# Side-chain swaps in a minibinder against a RelE/ParE family toxin

The target is a bacterial type II toxin-antitoxin system RelE/ParE family toxin.

Target sequence: MPIEIVAKGPVRTIAFAECRSGKPAKDFLEGLDPAQERKLRALFKITANHGESGNEQKFKKERGKIWAFKRDQMRVACFRQGNTFFLTHGFLKKEDRWPTAELDRADRIMQEHLASQH

Starting minibinder: DDDDDEGAPPATRRRRLRRRYTRYFLYYYRQYLLAVAAGSSPTTTDAALGYYDIAMYFREELLALA

A model of the two together, with the target as the first chain:
């Protein structure tokens, strides 16, 4: 299974996780308007070059192995393997708290990705 | 590596971060200006907009440290 890289730098690699339905985080990015997509891609490039933010308004552990990149109302869930963050999916936040369903979805995508590793 | 910051007092860590983020802001803002000067459209090239968004990220980090 080929790994699709989102951003690669000296500190981290950002990649799309792949599950049975494809790459849900990629679908989310491509569905955003251009300005929103640019802001998220900038965040991923920053993370790849400089590491994740210590500011929980930009990057936070949400549950278990699931972390989230945060920008405006956009949330992109991920998990880490080595120096790589694998993006599971994204959504637009409607409330201060994550819906449990989004965390469960991130976990499911993570497990499917790990099961498909070569 | 940022491991050396864990033992420093909070005010010292904040000052080091402020200096680091200022350098990053200035670097990416300069890249933005250079990309605008080189491009045919000063506000719409993907490279210029990418650099601008990164520069503004670090400006926001600086404001949060203020």

All structures and effects on binding described here are computed, not measured.

## Tyrosine 57 to phenylalanine

Computed for tyrosine 57 to phenylalanine: tighter binding. On the binder's second helix, either ring rests against target Leu43, Ile46 and Lys58. Removing the hydroxyl probably suits this largely hydrophobic patch. The variant becomes the incumbent, the best design so far.

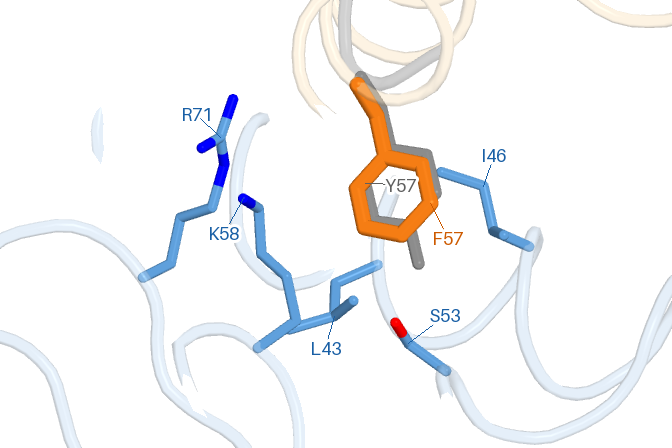
Tyrosine 57 to phenylalanine beside target Leu43, Ile46 and Lys58, with the old side chain gray, the new orange and target residues blue. Dashes in these pictures mark polar contacts in a single prediction; a bond that most other predictions lack is treated as absent in the text.

## Phenylalanine 57 to methionine

In our computational screen, phenylalanine 57 to methionine weakens binding. The variant has no reliable pose, so its contacts are unknown. A flexible chain may fill the patch less firmly than the ring, which stays.

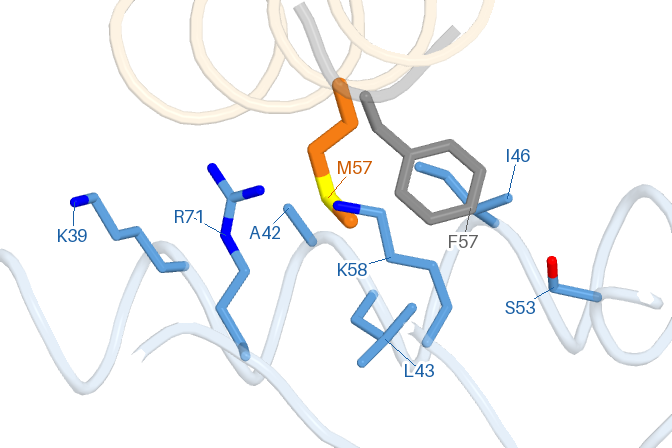
Phenylalanine 57 to methionine near target Leu43, Ile46 and Lys58.

## Aspartate 46 to glutamate, glycine 50 to serine

Predicted binding improves with aspartate 46 to glutamate and glycine 50 to serine, both in the second helix. Neither acid holds a steady contact here, but Ser50 adds a hydrogen bond to target Lys45, which binder Ile54 now also touches. That bond is a plausible cause, though neither swap is tested alone. Both carry forward.

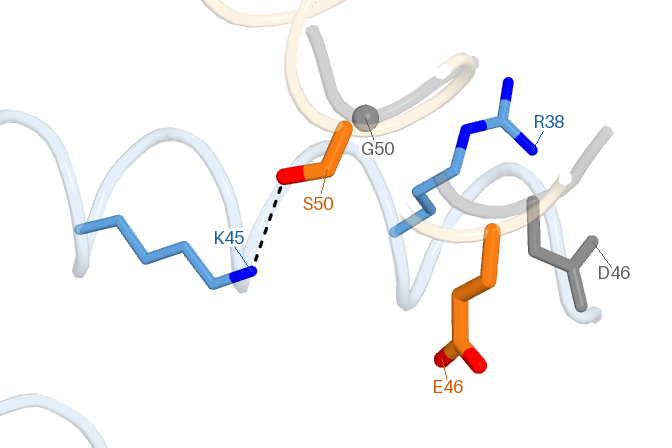
Aspartate 46 to glutamate and glycine 50 to serine, with target Arg38 and Lys45.

## Serine 50 to lysine

For serine 50 to lysine, the model expects binding to fall sharply. No dependable pose emerges. Replacing the hydroxyl that bonds to target Lys45 with a long, positive side chain probably causes repulsion or crowding. Ser50 stays.

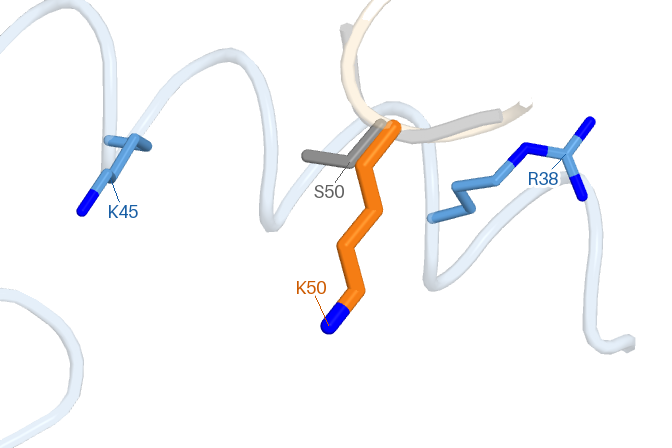
Serine 50 to lysine, with target Arg38 and Lys45.

## Isoleucine 54 to lysine, phenylalanine 58 to tryptophan, glutamate 61 to lysine

The model says isoleucine 54 to lysine, phenylalanine 58 to tryptophan and glutamate 61 to lysine together greatly weaken the interface. The pose becomes uncertain. In the incumbent, Ile54 and Phe58 cover target Ile46, while Glu61 pairs with target Lys58. Burying a charge, enlarging a ring and reversing a charge could each hurt, and none is kept.

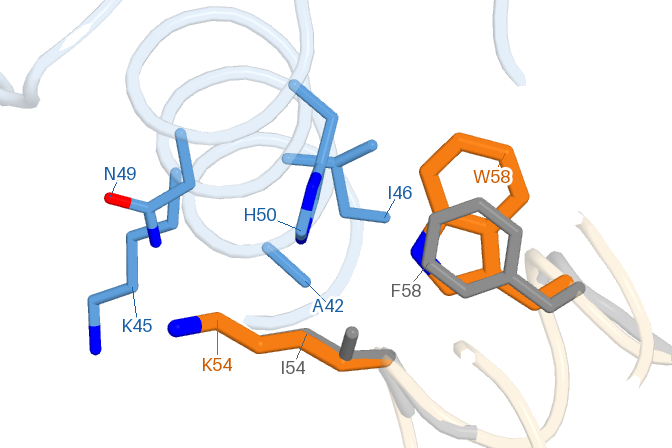
Isoleucine 54 to lysine and phenylalanine 58 to tryptophan, laid onto the earlier design's pose near target Lys45, Ile46 and His50.

## Aspartate 3 to glutamate

Our model estimates that aspartate 3 to glutamate leaves binding about the same. Neither acid makes steady target contact from the binder's N-terminal loop. Binder Glu61 loses some packing against target Asn55, with no apparent cost. The incumbent stands.

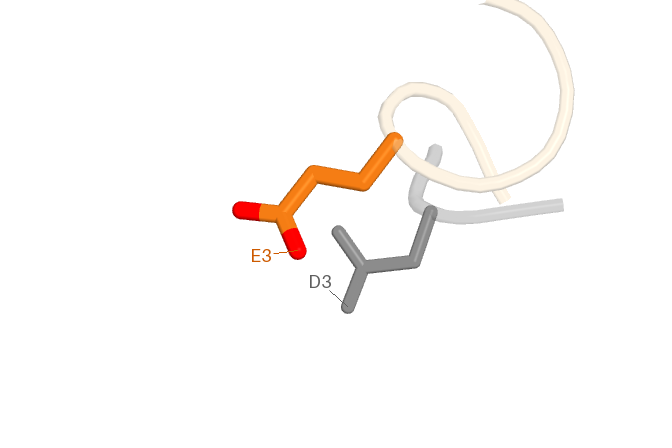
Aspartate 3 to glutamate, with the old binder laid onto the new pose and no target residue close enough to draw.

## Tyrosine 28 to serine, isoleucine 54 to glutamate, phenylalanine 57 to tyrosine

Computed for tyrosine 28 to serine, isoleucine 54 to glutamate and phenylalanine 57 to tyrosine: much weaker binding. On the first helix, Ser28 loses tyrosine's hydrogen bond and packing with target His50. Glu54 keeps target Ile46 but releases Ala42 and Lys45, and binder Ser50's hydrogen bond disappears. Tyr57 retains the ring's contacts but undoes an earlier gain. The blame cannot be divided, and all three are dropped.

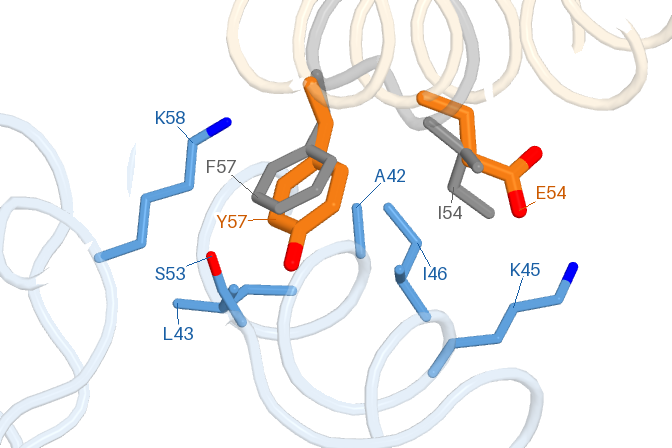
Isoleucine 54 to glutamate and phenylalanine 57 to tyrosine, with target Ala42, Leu43, Lys45 and Ile46.

## Aspartate 53 to alanine

In our computational screen, aspartate 53 to alanine strengthens binding greatly. This second-helix aspartate forms a salt bridge with target Arg38, whereas alanine simply lies against that residue. Contacts alone do not explain the gain. Alanine favors helices, and it may avoid the cost of stripping water from a charged group. This variant becomes the incumbent.

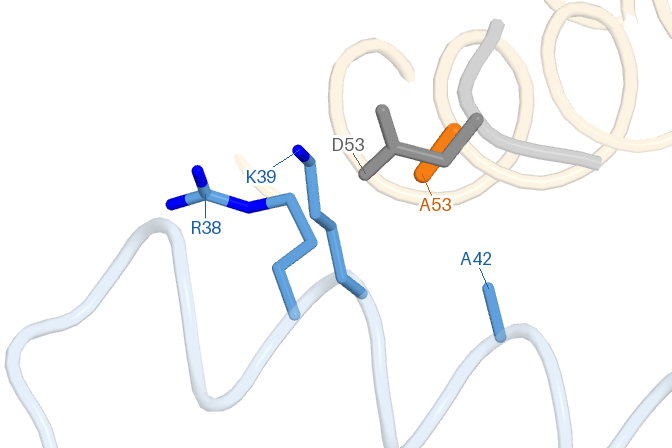
Aspartate 53 to alanine, with target Arg38, Lys39 and Ala42.

## Leucine 49 to phenylalanine, glutamate 60 to aspartate

Predicted binding worsens greatly with leucine 49 to phenylalanine and glutamate 60 to aspartate. The variant cannot be placed with confidence. The incumbent's Leu49 leans on target Arg38, and its Glu60 forms salt bridges with target Lys58 and Arg71. The ring may be too bulky, the shorter acid may not reach, or both. Neither is kept.

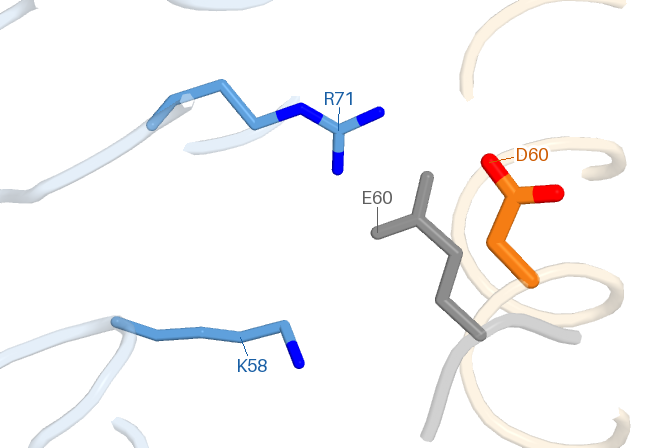
Glutamate 60 to aspartate, with target Lys58 and Arg71.

## Glutamate 46 to phenylalanine, leucine 49 to glutamine, alanine 53 to isoleucine

For glutamate 46 to phenylalanine, leucine 49 to glutamine and alanine 53 to isoleucine, the model expects binding to fall steeply. Glu46, which by now forms a salt bridge with target Arg38, gives way to a ring that only rests against it. Gln49 adds a hydrogen bond to Arg38, and Ile53 reaches target Lys39 and Ala42 as well. However, binder Ser50 and Ile54 both lose target Lys45, suggesting that the added bulk shifts the helix. The incumbent stands.

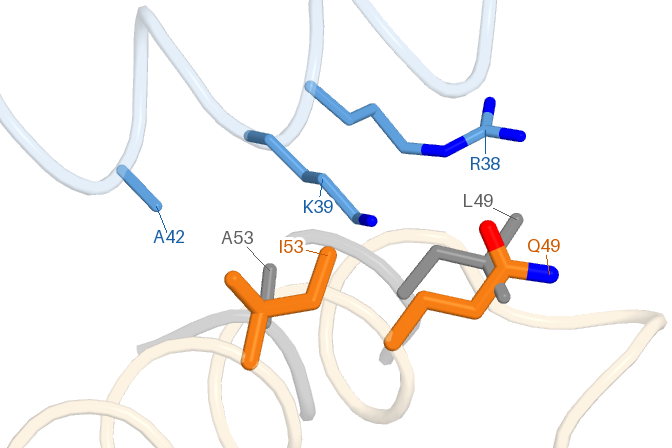
Leucine 49 to glutamine and alanine 53 to isoleucine, with target Arg38, Lys39 and Ala42.

## Aspartate 2 to glutamate, threonine 43 to glutamate, alanine 64 to arginine

The model says aspartate 2 to glutamate, threonine 43 to glutamate and alanine 64 to arginine strengthen the interface. Binder positions 2 and 43 have no steady target contact before or after. Near the end of the second helix, Arg64 reaches target Asn55, which alanine does not. This contact may help, but so might extra negative charge near a basic surface. All three join the incumbent.

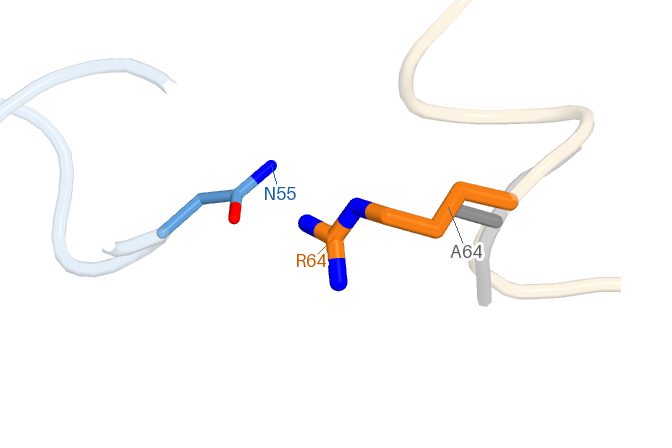
Alanine 64 to arginine, with target Asn55.

## Tyrosine 24 to serine

Our model estimates that tyrosine 24 to serine diminishes binding. The tyrosine extends from the first helix to lie against target His50, which serine only grazes. The broad ring probably supplies useful packing, and it stays.

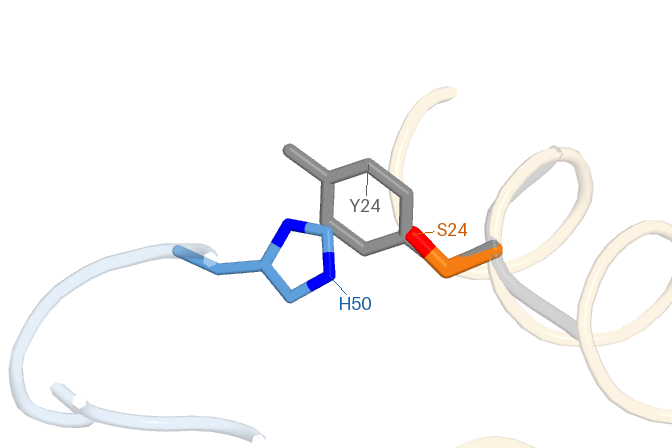
Tyrosine 24 to serine, with target His50.

## Phenylalanine 57 to isoleucine

Computed for phenylalanine 57 to isoleucine: essentially unaltered binding. Isoleucine keeps target Leu43 and Ile46 and trades Lys58 for Ala42. Meanwhile, binder Phe58 picks up target His50, and binder Glu60 pairs with target Lys58. Given the methionine result, the site seems to favor a fairly rigid hydrophobic group, aromatic or not. Phe57 remains.

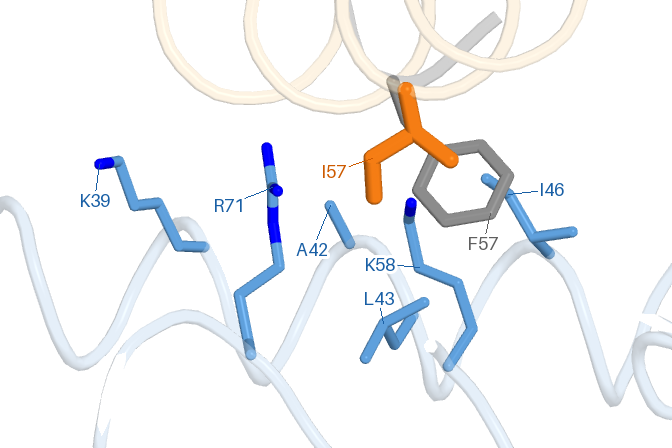
Phenylalanine 57 to isoleucine, with target Ala42, Leu43, Ile46 and Lys58.

## Aspartate 1 to leucine

In our computational screen, aspartate 1 to leucine leaves binding about unchanged. The aspartate has no steady partner, while leucine settles against target Ile46, His50, Glu52 and Ser53 and forms a backbone-to-backbone hydrogen bond with His50. Pinning down a flexible terminus may cost as much as these contacts return. The swap is not kept.

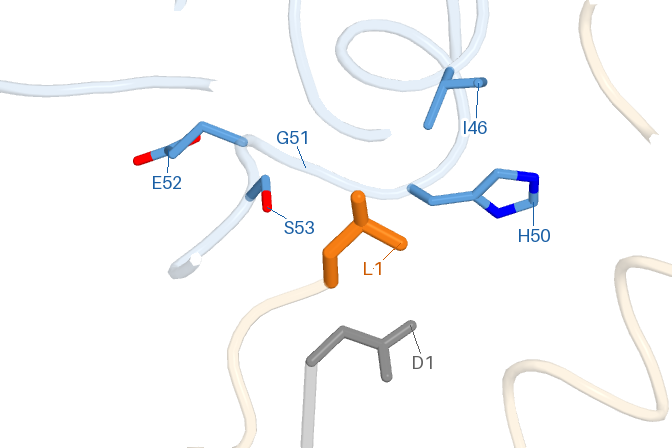
Aspartate 1 to leucine near target Ile46, His50, Glu52 and Ser53, with the old binder laid onto the new pose.

## Phenylalanine 58 to methionine

Predicted binding worsens markedly with phenylalanine 58 to methionine. Both side chains meet target Ile46 from the second helix, so the contacts do not account for the loss. The flat, rigid ring may fit more closely, and it is retained.

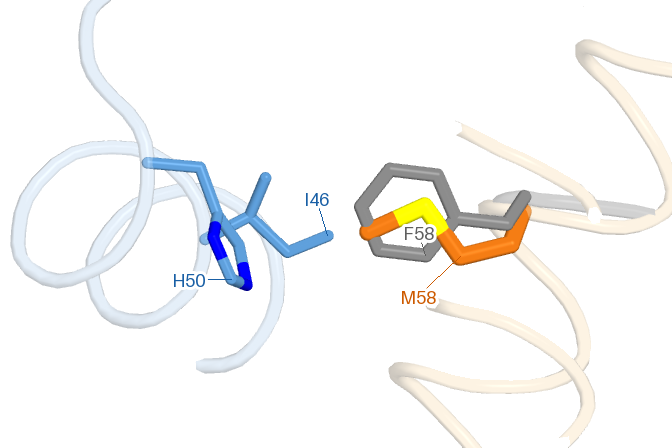
Phenylalanine 58 to methionine, with target Ile46 and His50.

## Phenylalanine 58 to leucine

For phenylalanine 58 to leucine, the model expects binding to fall a long way. Leucine scarcely reaches target Ile46, and new contacts from binder Phe57 to target Arg71 and from binder Glu60 to target Lys58 do not compensate. As with methionine, hydrophobicity seems insufficient without the ring's size and shape. Phe58 stays.

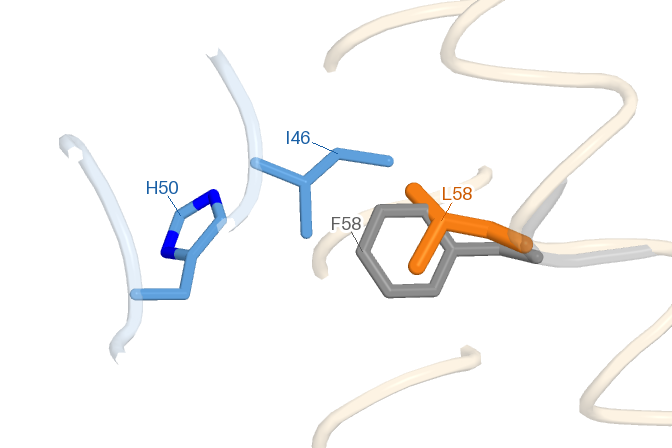
Phenylalanine 58 to leucine, with target Ile46 and His50.

## Glutamate 61 to isoleucine

The model says glutamate 61 to isoleucine severely weakens the interface. Glutamate forms a hydrogen bond with target Asn55 and a salt bridge with target Lys58. Isoleucine can make neither, and binder Arg64 also loses Asn55. The acid appears to anchor this end of the second helix, and it stays.

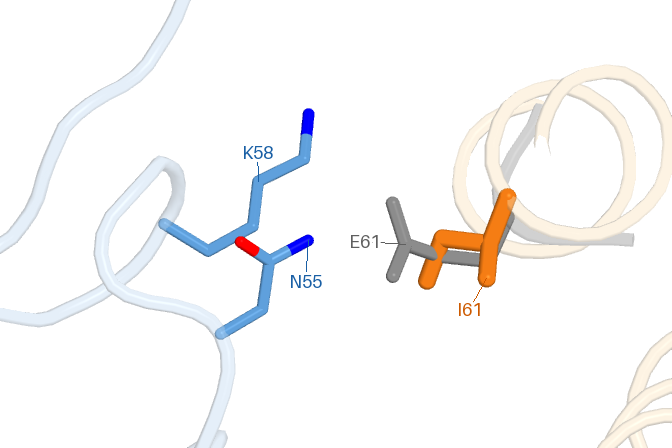
Glutamate 61 to isoleucine, with target Asn55 and Lys58.

## Leucine 49 to lysine, isoleucine 54 to valine, arginine 64 to asparagine

Our model estimates that leucine 49 to lysine, isoleucine 54 to valine and arginine 64 to asparagine greatly diminish binding. Lys49 still touches target Arg38 but brings a like charge close to it. The smaller Val54 keeps target Ala42 and Ile46 but loses Lys45, and Asn64 lets go of target Asn55. Any of these could contribute, and none is kept.

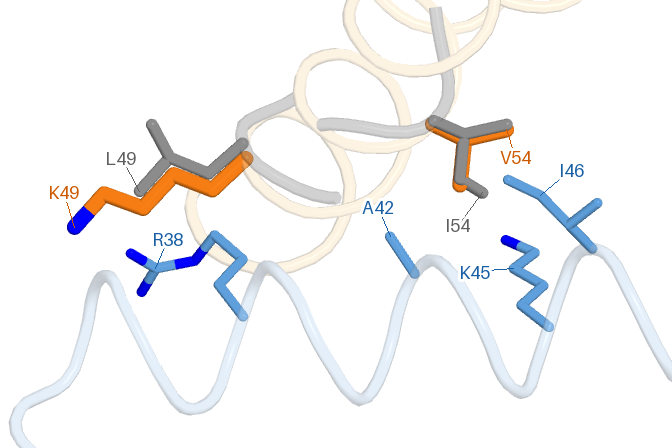
Leucine 49 to lysine and isoleucine 54 to valine, with target Arg38, Ala42, Lys45 and Ile46.

## The resulting design

The best design overall carries Glu2, Glu43, Glu46, Ser50, Ala53, Phe57 and Arg64. It has a confidently modelled interface and is predicted to bind far better than the starting design.

Final minibinder: DEDDDEGAPPATRRRRLRRRYTRYFLYYYRQYLLAVAAGSSPETTEAALSYYAIAMFFREELLRLA

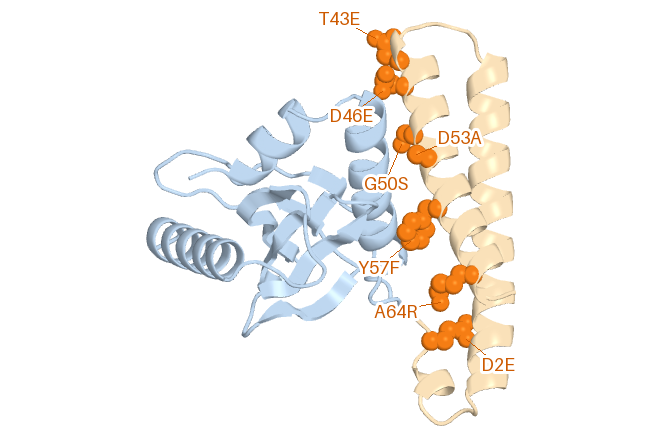
The whole final complex, with the target pale blue, the binder pale orange and side chains that differ from the start as orange spheres.

## What this target wants from a binder

The predictions favor a hydrophobic core over target Ala42, Leu43 and Ile46, supplied by binder Ile54, Phe57 and Phe58. Position 57 accepts isoleucine about as well as phenylalanine, but tyrosine and methionine do worse. Position 58 favors its ring strongly over methionine or leucine. Binder Tyr24 and Tyr28 cover target His50, with direct evidence for the value of Tyr24.

Around this core, the predictions favor polar partners for the target's basic residues. Binder Glu46 pairs with target Arg38, Ser50 with Lys45, Glu60 with Arg71, and Glu61 with Lys58 and Asn55. Of these, Glu61 has the clearest individual support. Binder Leu49 and Arg64 add packing against target Arg38 and Asn55, respectively, though neither is tested alone.

The predictions argue against lysine facing the target's positive charges, most clearly at binder position 50, and against aspartate at position 53, where alanine does far better despite giving up a salt bridge. The swaps tried at the binder's N-terminus alone bring no predicted gain, even when they add contacts.